Fitting a Helical Minibinder to a TolC Family Protein

A binding site built from helices poses a problem of both shape and chemistry. On this TolC family protein from Sphingobacterium, aliphatic and aromatic side chains lie among amides and charged groups. A partner must cover the nonpolar surface without crowding it, while leaving polar groups in reach of water or a hydrogen-bonding partner.

The target sequence is: MEKELSAQTELAKVQFQNAVDNLAETIVQLTAAQLAHRQHTALYKNGLTPLVDFTQALYSINRAEIDYEIAQNNVWQAMLLLASAQGDISILLKATQY

The starting design, an 83-residue minibinder of three helices, is: SLEEIKEKAEEKLEKVKEEGGGSEEARRKIEKLEIFLEALEVMEKFNELAKKLAEGGFSDVDEVEAEIRSIVERVRKILEALP

Here is the predicted structure of the unmutated complex.
Amino acid sequence: MEKELSAQTELAKVQFQNAVDNLAETIVQLTAAQLAHRQHTALYKNGLTPLVDFTQALYSINRAEIDYEIAQNNVWQAMLLLASAQGDISILLKATQY
Amino acid sequence: SLEEIKEKAEEKLEKVKEEGGGSEEARRKIEKLEIFLEALEVMEKFNELAKKLAEGGFSDVDEVEAEIRSIVERVRKILEALP
């Protein structure tokens, strides 16, 4: 019983840290996509880049936003798993409509 | 949403403070809930950062990476504080 709870806690900690690391990566990707889009917008307005490059920058932003939302949900799920493994935080899980 | 979950967690914290009457069991619940609320605040900081980026508030990827590293380090400390 104690071994199983301790193992669940350690697994939940690893899963939460991995989810946070992934979320951080998606924010970096979103930042890079938005900065690239800003540069391509300026170039496009001055006739210095083709429409295809501008459109690809927009797709990169949209993809990065979707990945961010998925990563955010994964962090939330990992946080709930960690709370469940801690026992006392399980009251919080019952108070939220998961 | 994250905002709804944070509100419910804060409501639960207040209930435990009212019902616990200073017991050691209640103090442990309060401590764990406060750590959990700190983790939720870290998630809010990530959300605020992404929102600021969507509004074009940063000009340098390295600047954003530095802020992210600070937030991730806070998560690492939070996880170390949990038993």

All structures here are predictions, and each change in binding is computed from them rather than measured. Every trial alters the best binder so far, called the working design, and is compared with it.

Trial 1 makes two replacements, L2R and A39M. In the binder's first helix, L2 has no consistent partner, and in its second, A39 only grazes target M79. The pair is predicted to strengthen binding, and both enter the working design. R2 now rests against target W76, while M39 reaches target F16, M79 and L82. Methionine plausibly fills nonpolar space that alanine leaves open, although the contributions of the two replacements cannot be separated.

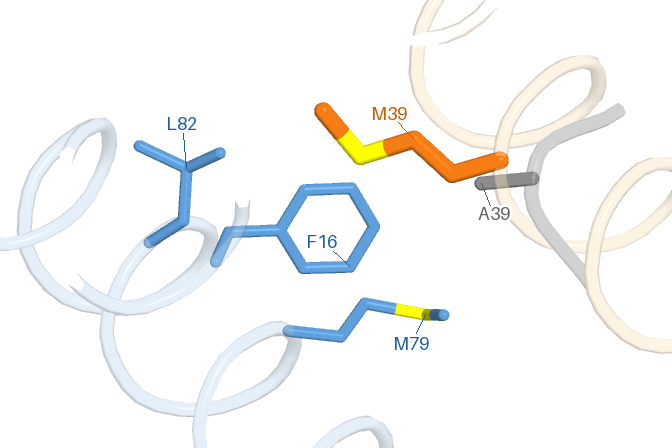
A39M beside target F16, M79 and L82, with the old side chain gray, the new one orange and target residues blue. Here and below, any dashes link polar atoms that lie close in one sampled model; some don't hold up in repeat predictions, and the text doesn't count them.

Trial 2 tests F46H in the second helix, where phenylalanine lies across target V20, L23, A24 and I27. This variant is predicted to bind far worse and is discarded. No reliable bound structure emerges, so its contacts are unknown. Histidine, though aromatic, is smaller and more polar, and probably suits this hydrocarbon patch poorly.

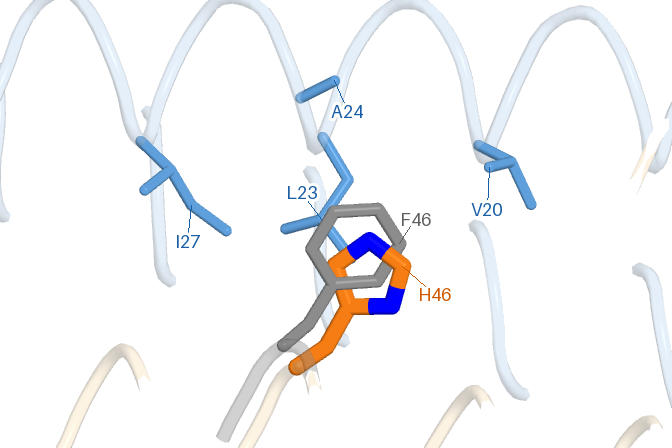
F46H with target V20, L23, A24 and I27.

Trial 3 makes N47D at the next position, where asparagine lightly touches target Y68 and Q72. Predicted binding is about the same, so N47 stays. Aspartate forms hydrogen bonds to both target residues, but their benefit may be offset by the cost of drawing a charged group out of water.

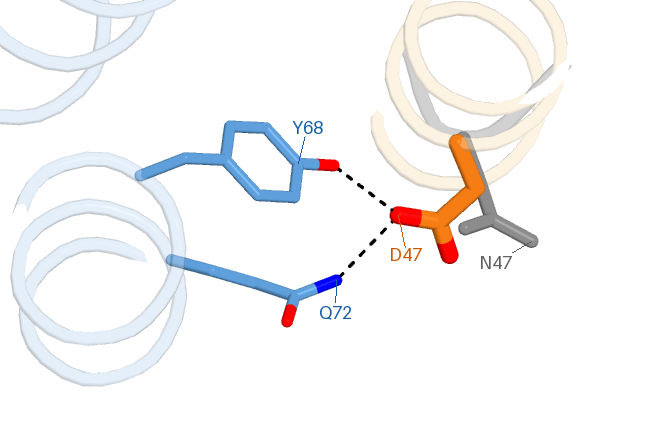
N47D with target Y68 and Q72.

Trial 4 moves to the third helix with I68L, replacing a residue that sits against target A24 and I27. Binding is predicted to change little, and I68 is retained. Leucine meets the same partners, which suggests that either branching pattern can cover this surface.

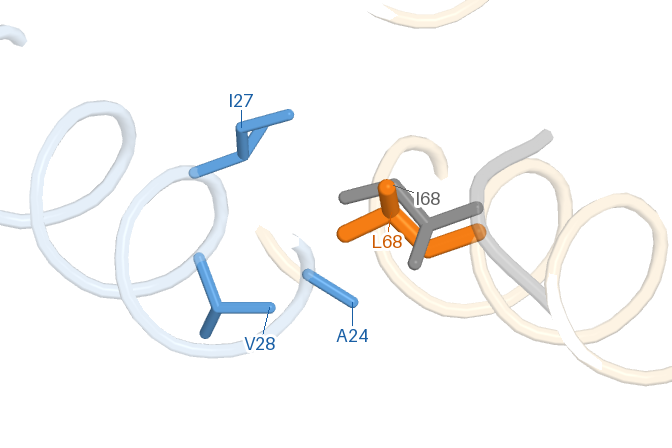
I68L with target A24, I27 and V28.

Trial 5 introduces M43K in the second helix, where methionine contacts target V75 and M79. The replacement is predicted to weaken binding greatly and is dropped. The binder cannot be placed on the target with confidence. Lysine is long and flexible like methionine, so the likely difficulty is burying its charge among nonpolar groups.

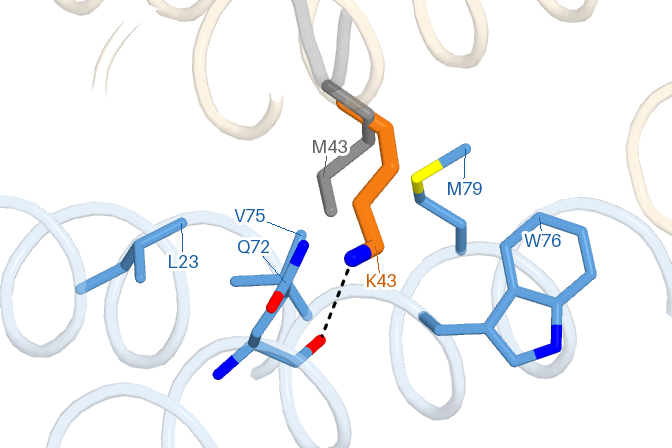
M43K with target L23, Q72, V75, W76 and M79.

Trial 6, F46I, returns to the ring covering target V20, L23, A24 and I27. The variant is predicted to bind worse, and F46 remains. Isoleucine keeps only the contact with target L23. Together with the histidine result, this suggests that the position needs breadth as well as hydrophobicity.

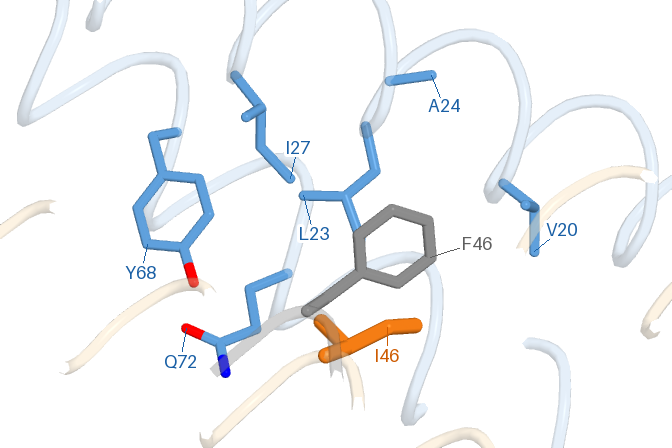
F46I with target V20, L23, A24, I27, Y68 and Q72.

Trial 7 makes F58Y in the loop between the second and third helices, where the backbone of F58 forms a hydrogen bond to target R38. With predicted binding essentially unchanged, the working design stands. Tyrosine preserves the bond, as is reasonable for an interaction made through the main chain.

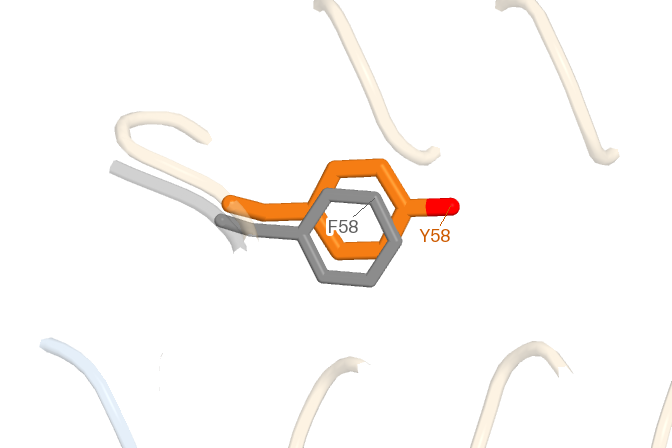
F58Y, with no target residue near enough to be drawn.

Trial 8 tests L53A toward the end of the second helix, where leucine leans on target T31. The variant is predicted to bind far better and becomes the working design. Alanine touches both L30 and T31 of the target. Elsewhere, binder A50 gains contact with target I27 and binder R2 forms a hydrogen bond to target Q72, although binder F58 loses its bond to target R38. A likely explanation is that leucine holds the helices apart, whereas a methyl group lets them settle together.

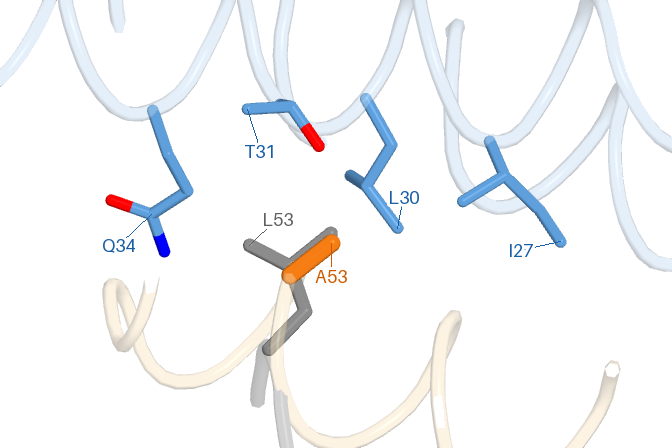
L53A with target I27, L30, T31 and Q34.

Trial 9 makes R76K in the third helix, where arginine just brushes target Q17. No appreciable change in binding is predicted, and R76 stays. Lysine makes the same glancing contact and carries the same charge, which probably leaves little to distinguish them.

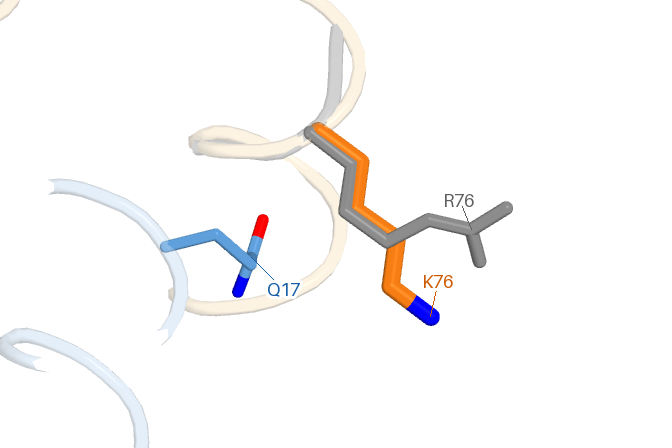
R76K with target Q17.

Trial 10 introduces V75W next door, replacing a valine that meets target F16 and V20. This is predicted to weaken binding and is not adopted. Tryptophan keeps those partners, but binder R2 parts from target Q72, binder M43 leaves target L23, and binder N47 gains a hydrogen bond to target Q72. These scattered changes suggest that the bulky ring shifts how the binder sits.

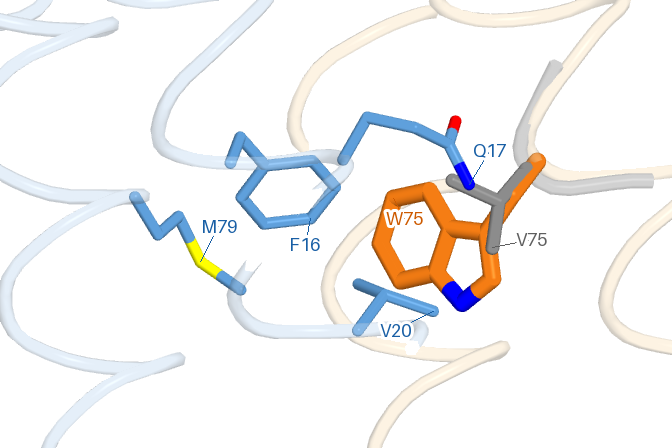
V75W with target F16, Q17, V20 and M79.

Trial 11 combines I5M and K8W in the first helix, where I5 touches target W76 and K8 has no persistent contact. Predicted binding stays roughly level, and neither is kept. M5 reaches target W76, K94 and A95, while W8 meets target S90, I91 and K94. Losses elsewhere may cancel these gains, since binder R2 leaves target Q72 and binder L40 leaves target M79.

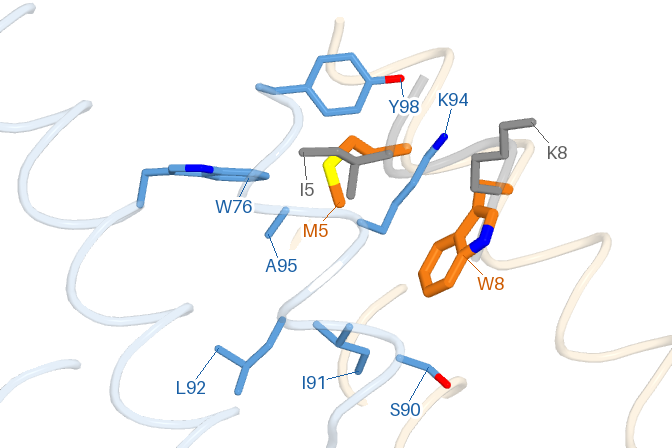
I5M and K8W with target W76, S90, I91, L92, K94, A95 and Y98.

Trial 12 pairs I5T with N47I. In the working design, I5 rests on target W76 and N47 forms a hydrogen bond to target Y68. The variant is predicted to bind about as well and is set aside. T5 now touches target A95, and I47 trades the hydrogen bond for contact with target Q72, perhaps an even exchange.

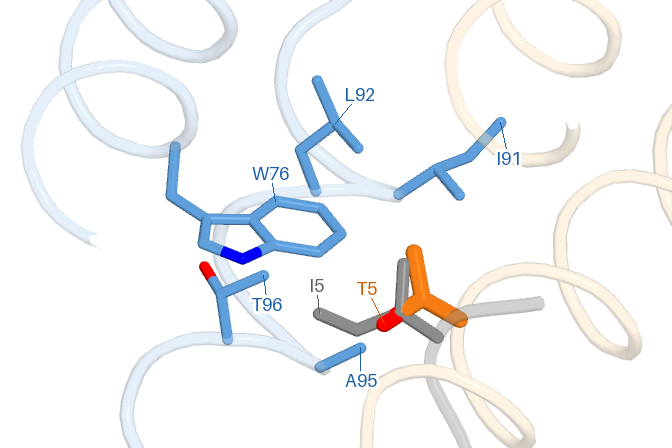
I5T with target W76, I91, L92, A95 and T96.

Trial 13 joins I5T to L82V. Binder I5 contacts target W76, while binder L82, near the chain's end, lies against target K13, L82 and Q86 and bonds to that lysine through its backbone. The predicted effect on binding is negligible, so neither replacement is carried forward. T5 keeps target W76 and adds a hydrogen bond to target T96. V82 preserves the leucine's contacts, suggesting that a shorter side chain suffices.

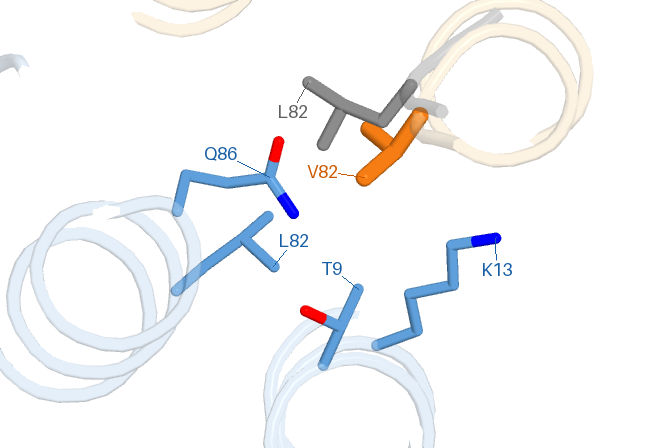
Binder L82V with target T9, K13, L82 and Q86.

Trial 14 tries I5T with V64A, whose original side chains touch target W76 and T31, respectively. Binding is predicted to remain much the same, and the working design is left alone. T5 contacts target W76 and T96, and A64 still reaches target T31, so the extra bulk of valine appears dispensable here.

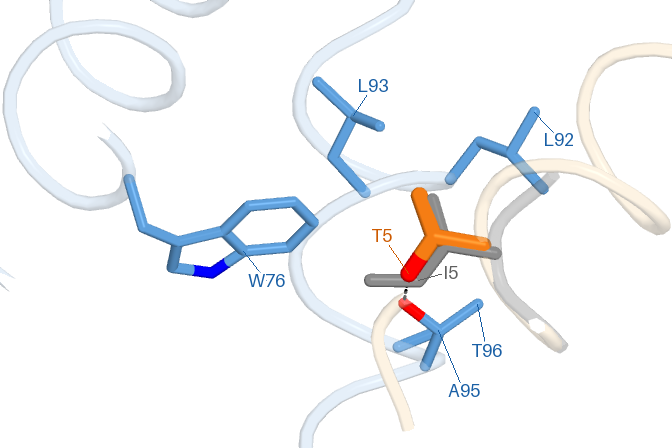
I5T with target W76, L92, L93, A95 and T96.

Trial 15 makes S70E and R76K in the third helix. S70 has no regular partner, and R76 only skims target Q17. Predicted binding hardly moves, and both original residues stay. E70 likewise finds no partner and K76 remains marginal, so both probably lie too far from the main interface to matter much.

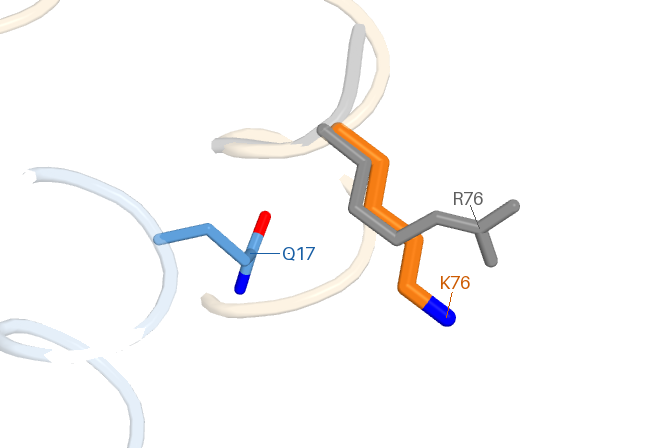
R76K beside target Q17.

Trial 16 alters the loop with G56M and F58L. The backbone of G56 bonds to target R38, and F58 at this stage rests on target T31. Together the replacements are predicted to weaken binding sharply, and they are rejected. M56 keeps the backbone bond and contacts target T31, while L58 meets target L35. However, binder A50, A53 and V61 lose target I27, L30 and A32, respectively. Added bulk at position 56, altered backbone freedom or loss of the ring could each unseat the adjoining helices, and this trial cannot distinguish among them.

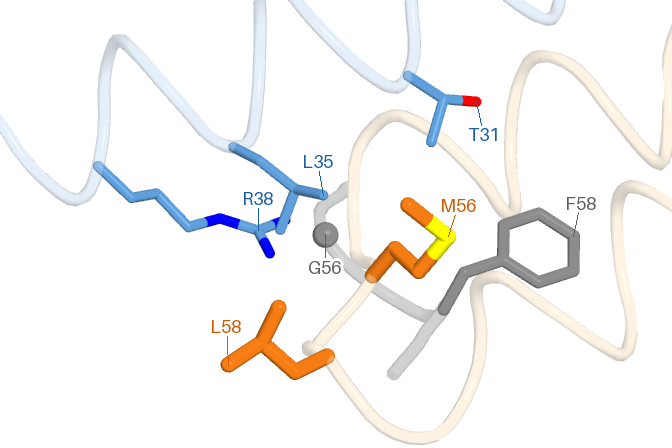
G56M and F58L with target T31, L35 and R38, the old binder overlaid on the new pose.

Trial 17 tests N47I alone, replacing the asparagine that bonds to target Y68. The variant is predicted to bind about equally well, and N47 is retained. Isoleucine again lies against target Q72, supporting the inference that the hydrogen bond is replaceable.

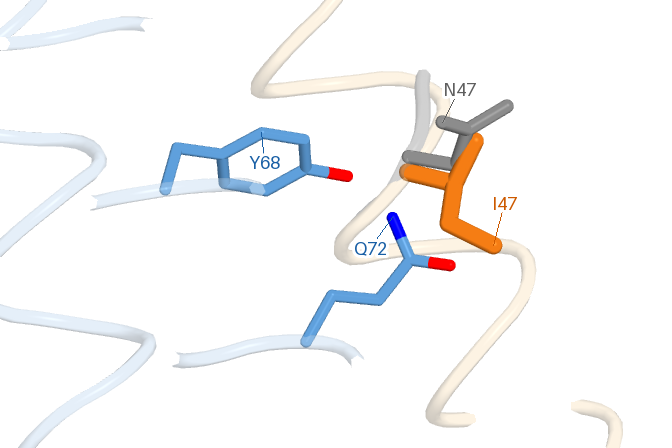
N47I with target Y68 and Q72.

The best design overall carries L2R, A39M and L53A. It is predicted to bind far better than the starting design, and its interface is modelled with confidence.

Its sequence is: SREEIKEKAEEKLEKVKEEGGGSEEARRKIEKLEIFLEMLEVMEKFNELAKKAAEGGFSDVDEVEAEIRSIVERVRKILEALP

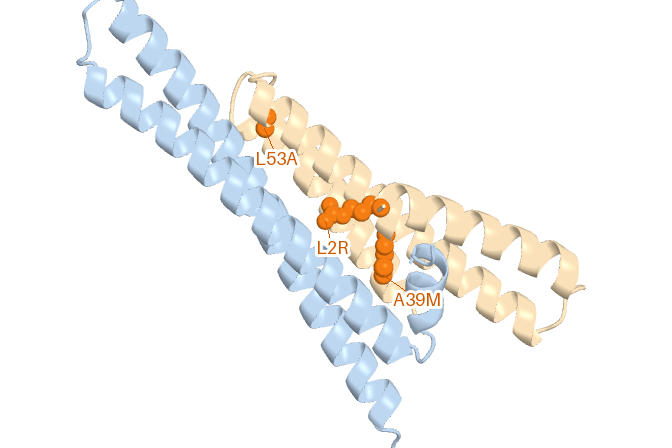
The final complex, with the target pale blue, the binder pale orange and side chains that differ from the start as orange spheres.

For this target, the predictions favor a closely fitted nonpolar face centered on the binder's second helix. Position 46 calls for a broad hydrophobic ring over target V20, L23, A24 and I27, and position 43 for an uncharged chain such as methionine against target V75 and M79. At position 53, a small residue is favored beside target L30 and T31. Arginine at position 2 and methionine at 39 are favored as a pair, reaching target W76 and the patch around target F16, respectively. Binder positions 5, 47, 68 and 76 tolerate the alternatives tried, and extra hydrogen bonds from positions 5 and 47 bring no clear predicted gain. The predictions argue against a more polar or smaller side chain at 46, a positive charge at 43, a bulky ring at 75, and exchanging the loop's glycine and aromatic residue together for large aliphatic ones.